Student: How does this minibinder sit on its target, a sequence from a Limnospira reverse transcriptase?

Target: MKGCKAHTEVIKGVIKQHKTAPQSALISKLNPSIKGWSNYYSGVVSSETFNKLDNIVWLMLRAWTVSRCRKVNYEKLGNYFQQGTVKLSNGKERHESWLFKTKDGFQLWKHN

Starting binder: HMNISADINRGAYLGRQHIRSGDLSMARAALDYLGMLARNVKSKKDKKLLKRQLKRVLKASKKKGKKTKKITKRLKKIIKIV

Modelled complex:
Amino acid sequence: MKGCKAHTEVIKGVIKQHKTAPQSALISKLNPSIKGWSNYYSGVVSSETFNKLDNIVWLMLRAWTVSRCRKVNYEKLGNYFQQGTVKLSNGKERHESWLFKTKDGFQLWKHN
Amino acid sequence: HMNISADINRGAYLGRQHIRSGDLSMARAALDYLGMLARNVKSKKDKKLLKRQLKRVLKASKKKGKKTKKITKRLKKIIKIV
């Protein structure tokens, strides 16, 4: 799907542009893109496609976190990835262990 | 509590997928993460899992040939750390 490839490149570009930015600045730039794209394509894009996009974002954000610290360790990932909930379209919530989220609760939207 | 075994499995899986599809920028991102894990795993169980998964990523990279030669070289170095 052509829109999916272009969206992926936008996400990659935003992450590259925020290599040294605060986590909250990165989230504030990514969320509108993820929310807008997901809403626009919700009628035509499968759950599998949304999961593939979320896997790309997951991997890029893990790499982003690693690139910021000279001595990153697994415990320091907890500064950027926290437990939380994702609100589903049916109004219910799904618990997640690895949300890209600031300590004060500003959380990245997921496609799925 | 983060689950390091799930992270090892997911990172290695995505690494193989991006290598197979030829997305080298994402493959390098996977290696950045897996390299950090290699420097940080402590338990014998996690080291064994990571080494096993890294060998699977290495196999995928070798099958791709010249395009992934640098990735193959880097993976061999990461495996030695574990």

Tutor: It docks mainly through its first two helices. From helix 1, D7 forms a salt bridge with target R62 and a hydrogen bond with target Y74, while R10 and L14 lie against target N55 and W58. Helix 2 runs from M26, beside target I56 and M60, to M36 and N40 at the target loop holding V72 and N73. All structures and binding changes here are computed predictions, not measurements.

Student: Each design is compared with the best so far, the parent sequence. For predicted binding, is L14Y an upgrade or a downgrade?

Tutor: A downgrade. Leucine in helix 1 rests against target N55, W58 and L59. Tyrosine gains a hydrogen bond to N55 but loses the other two residues, which suggests its ring fits this nonpolar patch poorly.

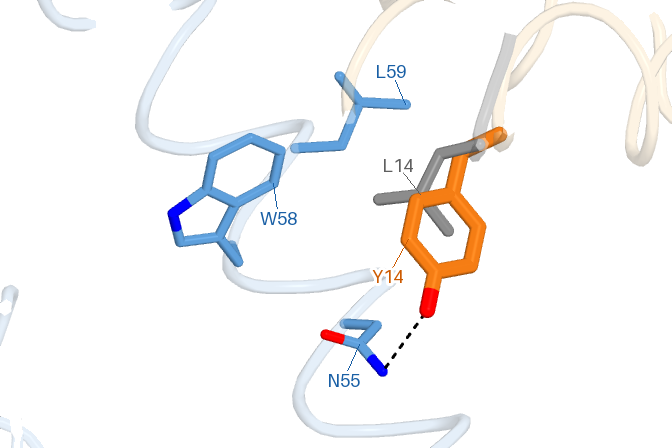
L14Y beside target N55, W58 and L59, with the old side chain gray, the new one orange and target residues blue. Only one of the repeated predictions is pictured each time, with dashes for its possible hydrogen bonds; the description keeps to bonds found in a majority of the models.

Student: Does M26L reduce predicted binding?

Tutor: No, it increases it. Leucine keeps methionine's contacts with target K12, I56 and M60, though not L59. The contacts alone don't explain the gain, but a compact, less flexible hydrophobic side chain may settle here more easily. M26L joins the parent sequence.

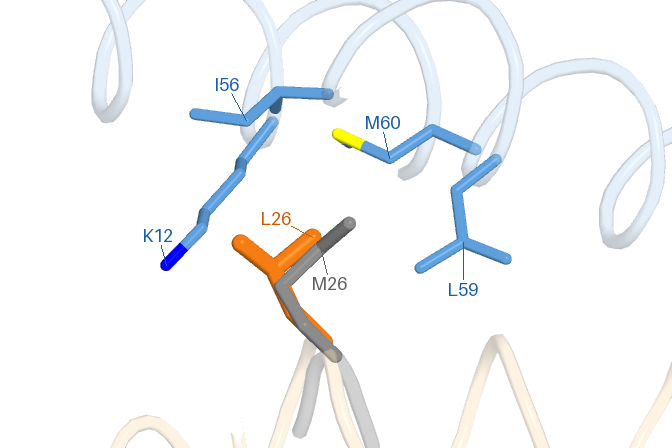
M26L with target K12, I56, L59 and M60.

Student: What consequence does M36R have for modelled binding?

Tutor: It becomes much weaker, and the model finds no reliable way to dock the binder. Methionine lies against target V66, V72 and N73, and a charge is probably unwelcome beside those valines.

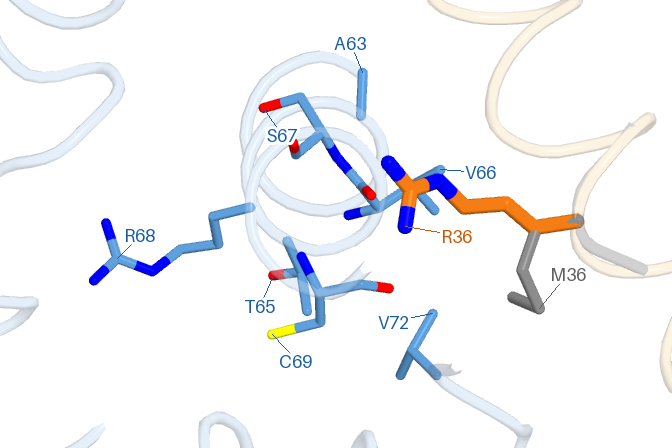
M36R overlaid on the parent's pose, near target V66, R68 and V72.

Student: Does A30E leave predicted binding unchanged?

Tutor: No, it falls sharply, and the binder's placement becomes uncertain. This helix 2 alanine sits against target L59. Glutamate likely demands more room than there is, and brings a charge to a nonpolar surface.

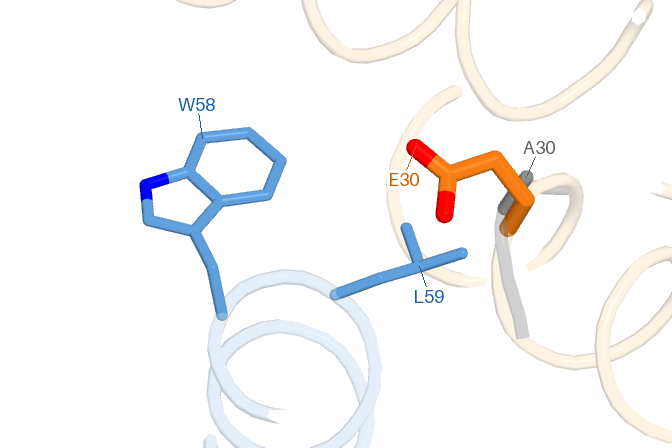
A30E overlaid on the parent's pose, with target W58 and L59.

Student: Is L14F expected to be an upgrade or a downgrade?

Tutor: A downgrade. Phenylalanine touches target N55, W58 and L59 just as leucine does, but binder Y33 loses contact with target L77. Both aromatic replacements do worse, so I infer that leucine's size and shape suit this site better than a ring.

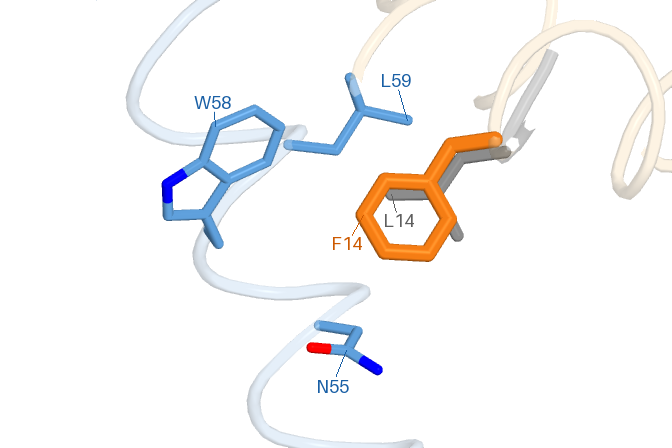
L14F with target N55, W58 and L59.

Student: Does R10I reduce computed binding?

Tutor: Yes, it reduces it. Arginine in helix 1 lies along target W58 and hydrogen-bonds to target N55. Isoleucine keeps only the W58 contact, so the long reach and polar tip seem useful.

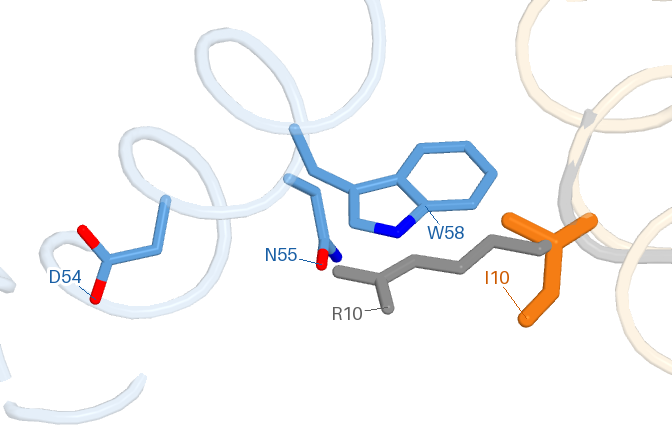
R10I with target D54, N55 and W58.

Student: What does L26Y do to predicted binding?

Tutor: It becomes far weaker. Tyrosine still meets target I56 and M60 and adds a hydrogen bond to target T8, while binder H18 picks up I56. However, both this position's contact with target K12 and binder D23's salt bridge to it disappear. The ring may be too bulky for a place that accepts methionine and favors leucine.

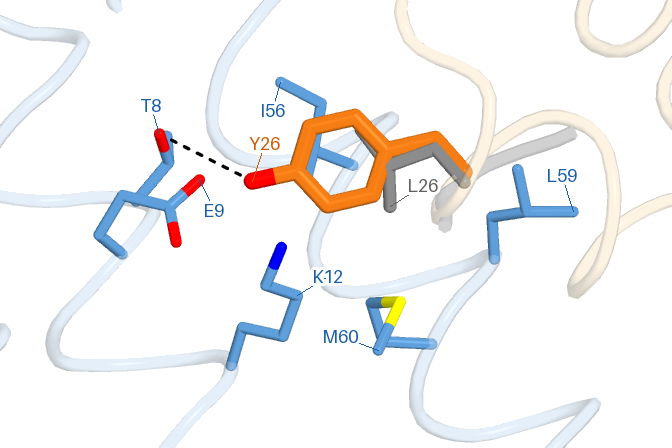
L26Y with target T8, K12, I56 and M60.

Student: Does N40V leave modelled binding unchanged?

Tutor: No, it drops steeply, with no dependable docked arrangement. In the parent sequence, this helix 2 asparagine rests against target N73. Valine cannot offer side-chain hydrogen bonds to the target's loop and is less comfortable in a helix. Either might matter.

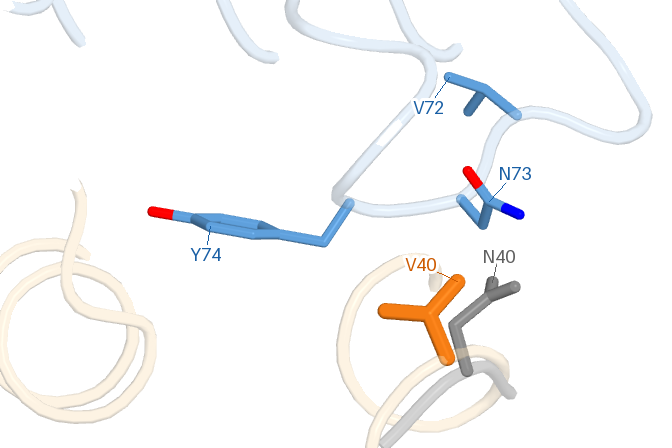
N40V overlaid on the parent's pose, with target V72, N73 and Y74.

Student: For predicted binding, is Q17N an upgrade or a downgrade?

Tutor: Neither; a sideways move. Glutamine in helix 1 only grazes target K52, and the shorter asparagine makes no lasting contact, so little seems to be at stake. The parent sequence keeps Q17.

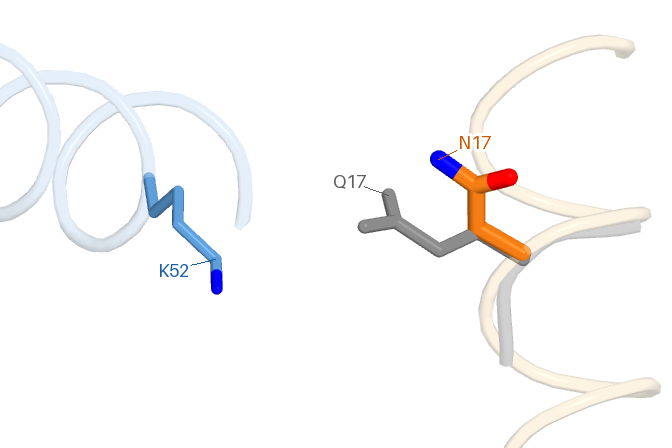
Q17N near target K52.

Student: Does A29D reduce predicted binding?

Tutor: No, it increases it. This helix 2 alanine hardly reaches target L59 and A63, whereas aspartate rests against both, although binder S25 loses a hydrogen bond to target K12. The added reach may help. No salt bridge appears, so the contacts give no reason to credit the charge. A29D is carried forward alongside M26L.

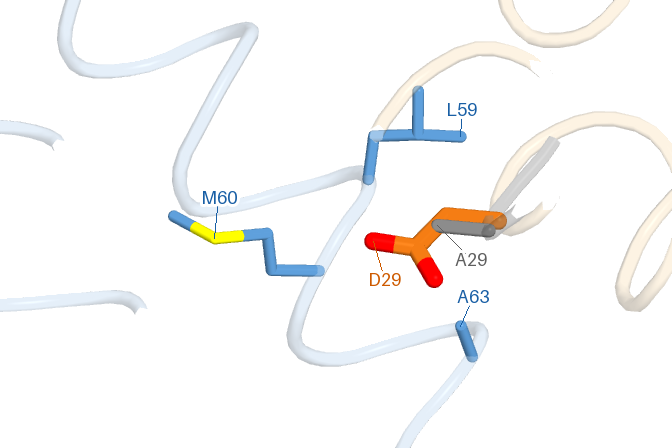
A29D with target L59, M60 and A63.

Student: What consequence does I81K have for computed binding?

Tutor: Essentially none. The position is in helix 4, where neither isoleucine nor lysine makes lasting contact with the target. The mutation is not kept.

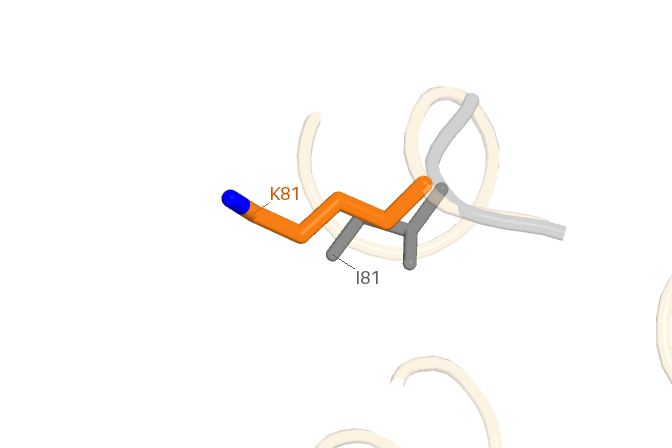
I81K, with no target residue close enough to draw.

Student: Does G11I leave predicted binding unchanged?

Tutor: No, it goes down a long way. Glycine in helix 1 just brushes target W58, while isoleucine presses on W58 and L59. Several contacts form elsewhere, including binder Y33 with target V66, but Y33 loses W58 and binder I4 loses its backbone hydrogen bond to target Y74. The added bulk probably shifts how the helices sit.

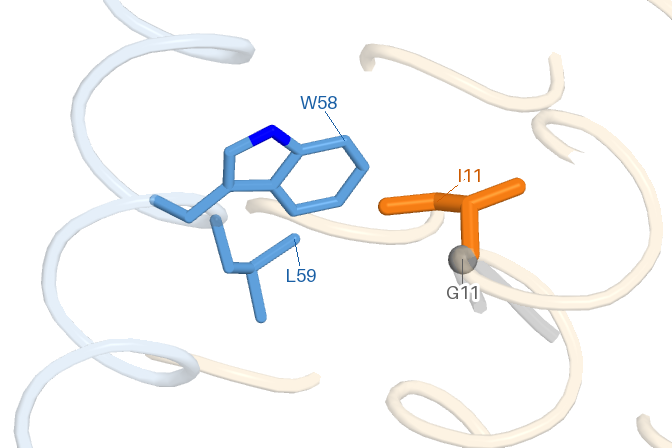
G11I with target W58 and L59.

Student: Is N3L an upgrade or a downgrade in the model?

Tutor: A large downgrade. In the binder's opening loop, N3 hydrogen-bonds through its backbone to target Y74. Leucine only skims target Y74 and W98, and neighboring I4 loses its backbone bond too. New contacts from binder D7 to target W58 and binder N40 to target V72 don't compensate. Asparagine may help shape the start of helix 1, positioning the backbone for those bonds.

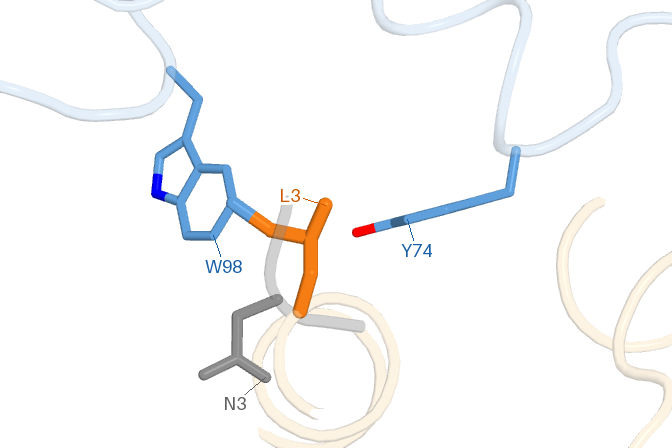
N3L with target Y74 and W98.

Student: Does A30K reduce predicted binding?

Tutor: Yes, severely, and no trustworthy docking emerges. Lysine in place of the alanine against target L59 fares as badly as glutamate, so the sign of the charge is unlikely to be the issue.

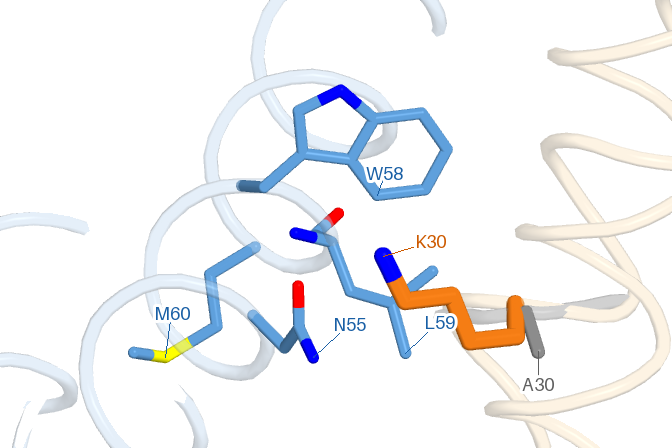
A30K overlaid on the parent's pose, with target N55, W58, L59 and M60.

Student: And what consequence does A30L have for predicted binding?

Tutor: It becomes much weaker. Leucine still touches target L59, but helix 1 suffers: I4 loses its backbone bond to target Y74, D7 no longer lies against that tyrosine, and R10 loses its bond to target N55. Acidic, basic and hydrophobic replacements all do badly, which points to lack of space.

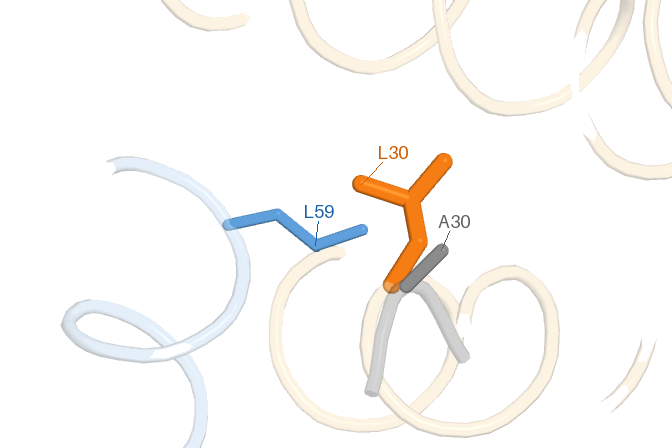
A30L with target L59.

Student: Does M36F leave modelled binding unchanged?

Tutor: No, it goes up. In the current parent sequence, methionine contacts target V66, V72, N73 and L77. Phenylalanine keeps them all and adds Y74. Binder Y33 also gains target V66, and binder N40 now lies against Y74 and hydrogen-bonds to its backbone. The ring appears to fill this largely hydrophobic hollow better, in keeping with arginine's poor showing there. M36F joins the parent sequence.

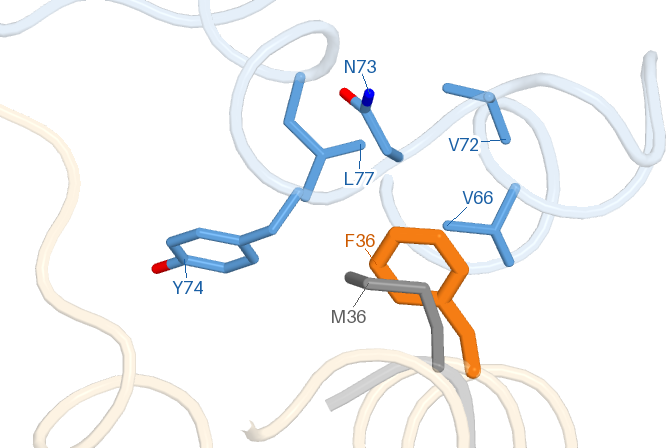
M36F with target V66, V72, N73, Y74 and L77.

Student: For predicted binding, is Y33L an upgrade or a downgrade?

Tutor: Neither; it comes out about level. Tyrosine in helix 2 touches target W58, R62, V66 and L77 and hydrogen-bonds to R62. Leucine retains only the packing against W58 and R62, so the other contacts seem dispensable in this background. The parent sequence keeps Y33.

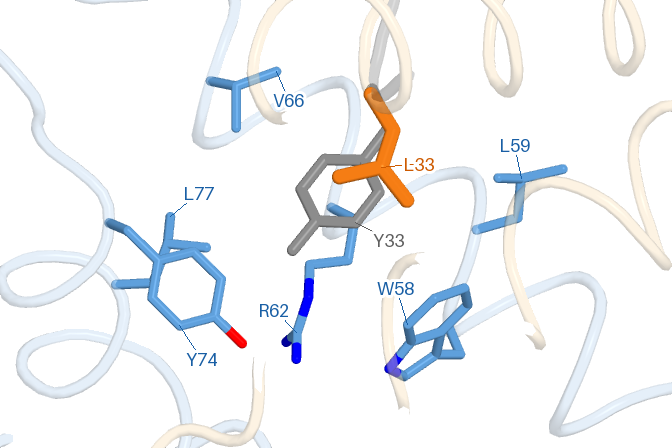
Y33L with target W58, R62, V66 and L77.

Student: Which design is best overall?

Tutor: The one combining M26L, A29D and M36F, all in helix 2. It has a confidently modelled interface and is predicted to bind far better than the starting design.

Final binder: HMNISADINRGAYLGRQHIRSGDLSLARDALDYLGFLARNVKSKKDKKLLKRQLKRVLKASKKKGKKTKKITKRLKKIIKIV

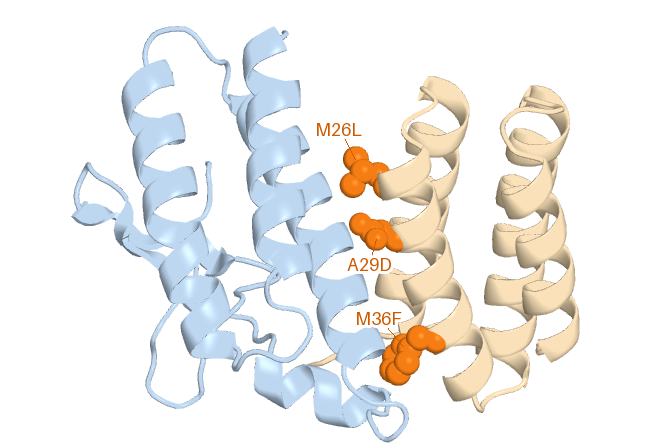
The whole final complex, with the target pale blue, the binder pale orange and side chains that differ from the start as orange spheres.

Student: What does this target want from a binder?

Tutor: The predictions favor hydrophobic side chains matched to the space available: leucine at binder position 14 against target W58 and L59, leucine at 26 against target I56 and M60, and phenylalanine at 36 among target V66, V72, Y74 and L77. Position 33 accepts tyrosine or leucine, and aspartate beats alanine at 29. Close to target W58 and L59, the binder does best staying small, with glycine at 11 and alanine at 30.

They also favor keeping the binder's polar N3, R10 and N40. Target Y74 is a hub in the final model, hydrogen-bonding with binder N3, I4, D7 and N40, while D7 also pairs with target R62, though I4 and D7 themselves go untested. The mutations at binder positions 17 and 81 make little difference.

The predictions argue against aromatic rings at 14, tyrosine at 26, arginine at 36, added bulk at 11 or 30, and swapping those polar residues for hydrophobic ones. A new contact can come with a worse design, especially when established ones are lost elsewhere.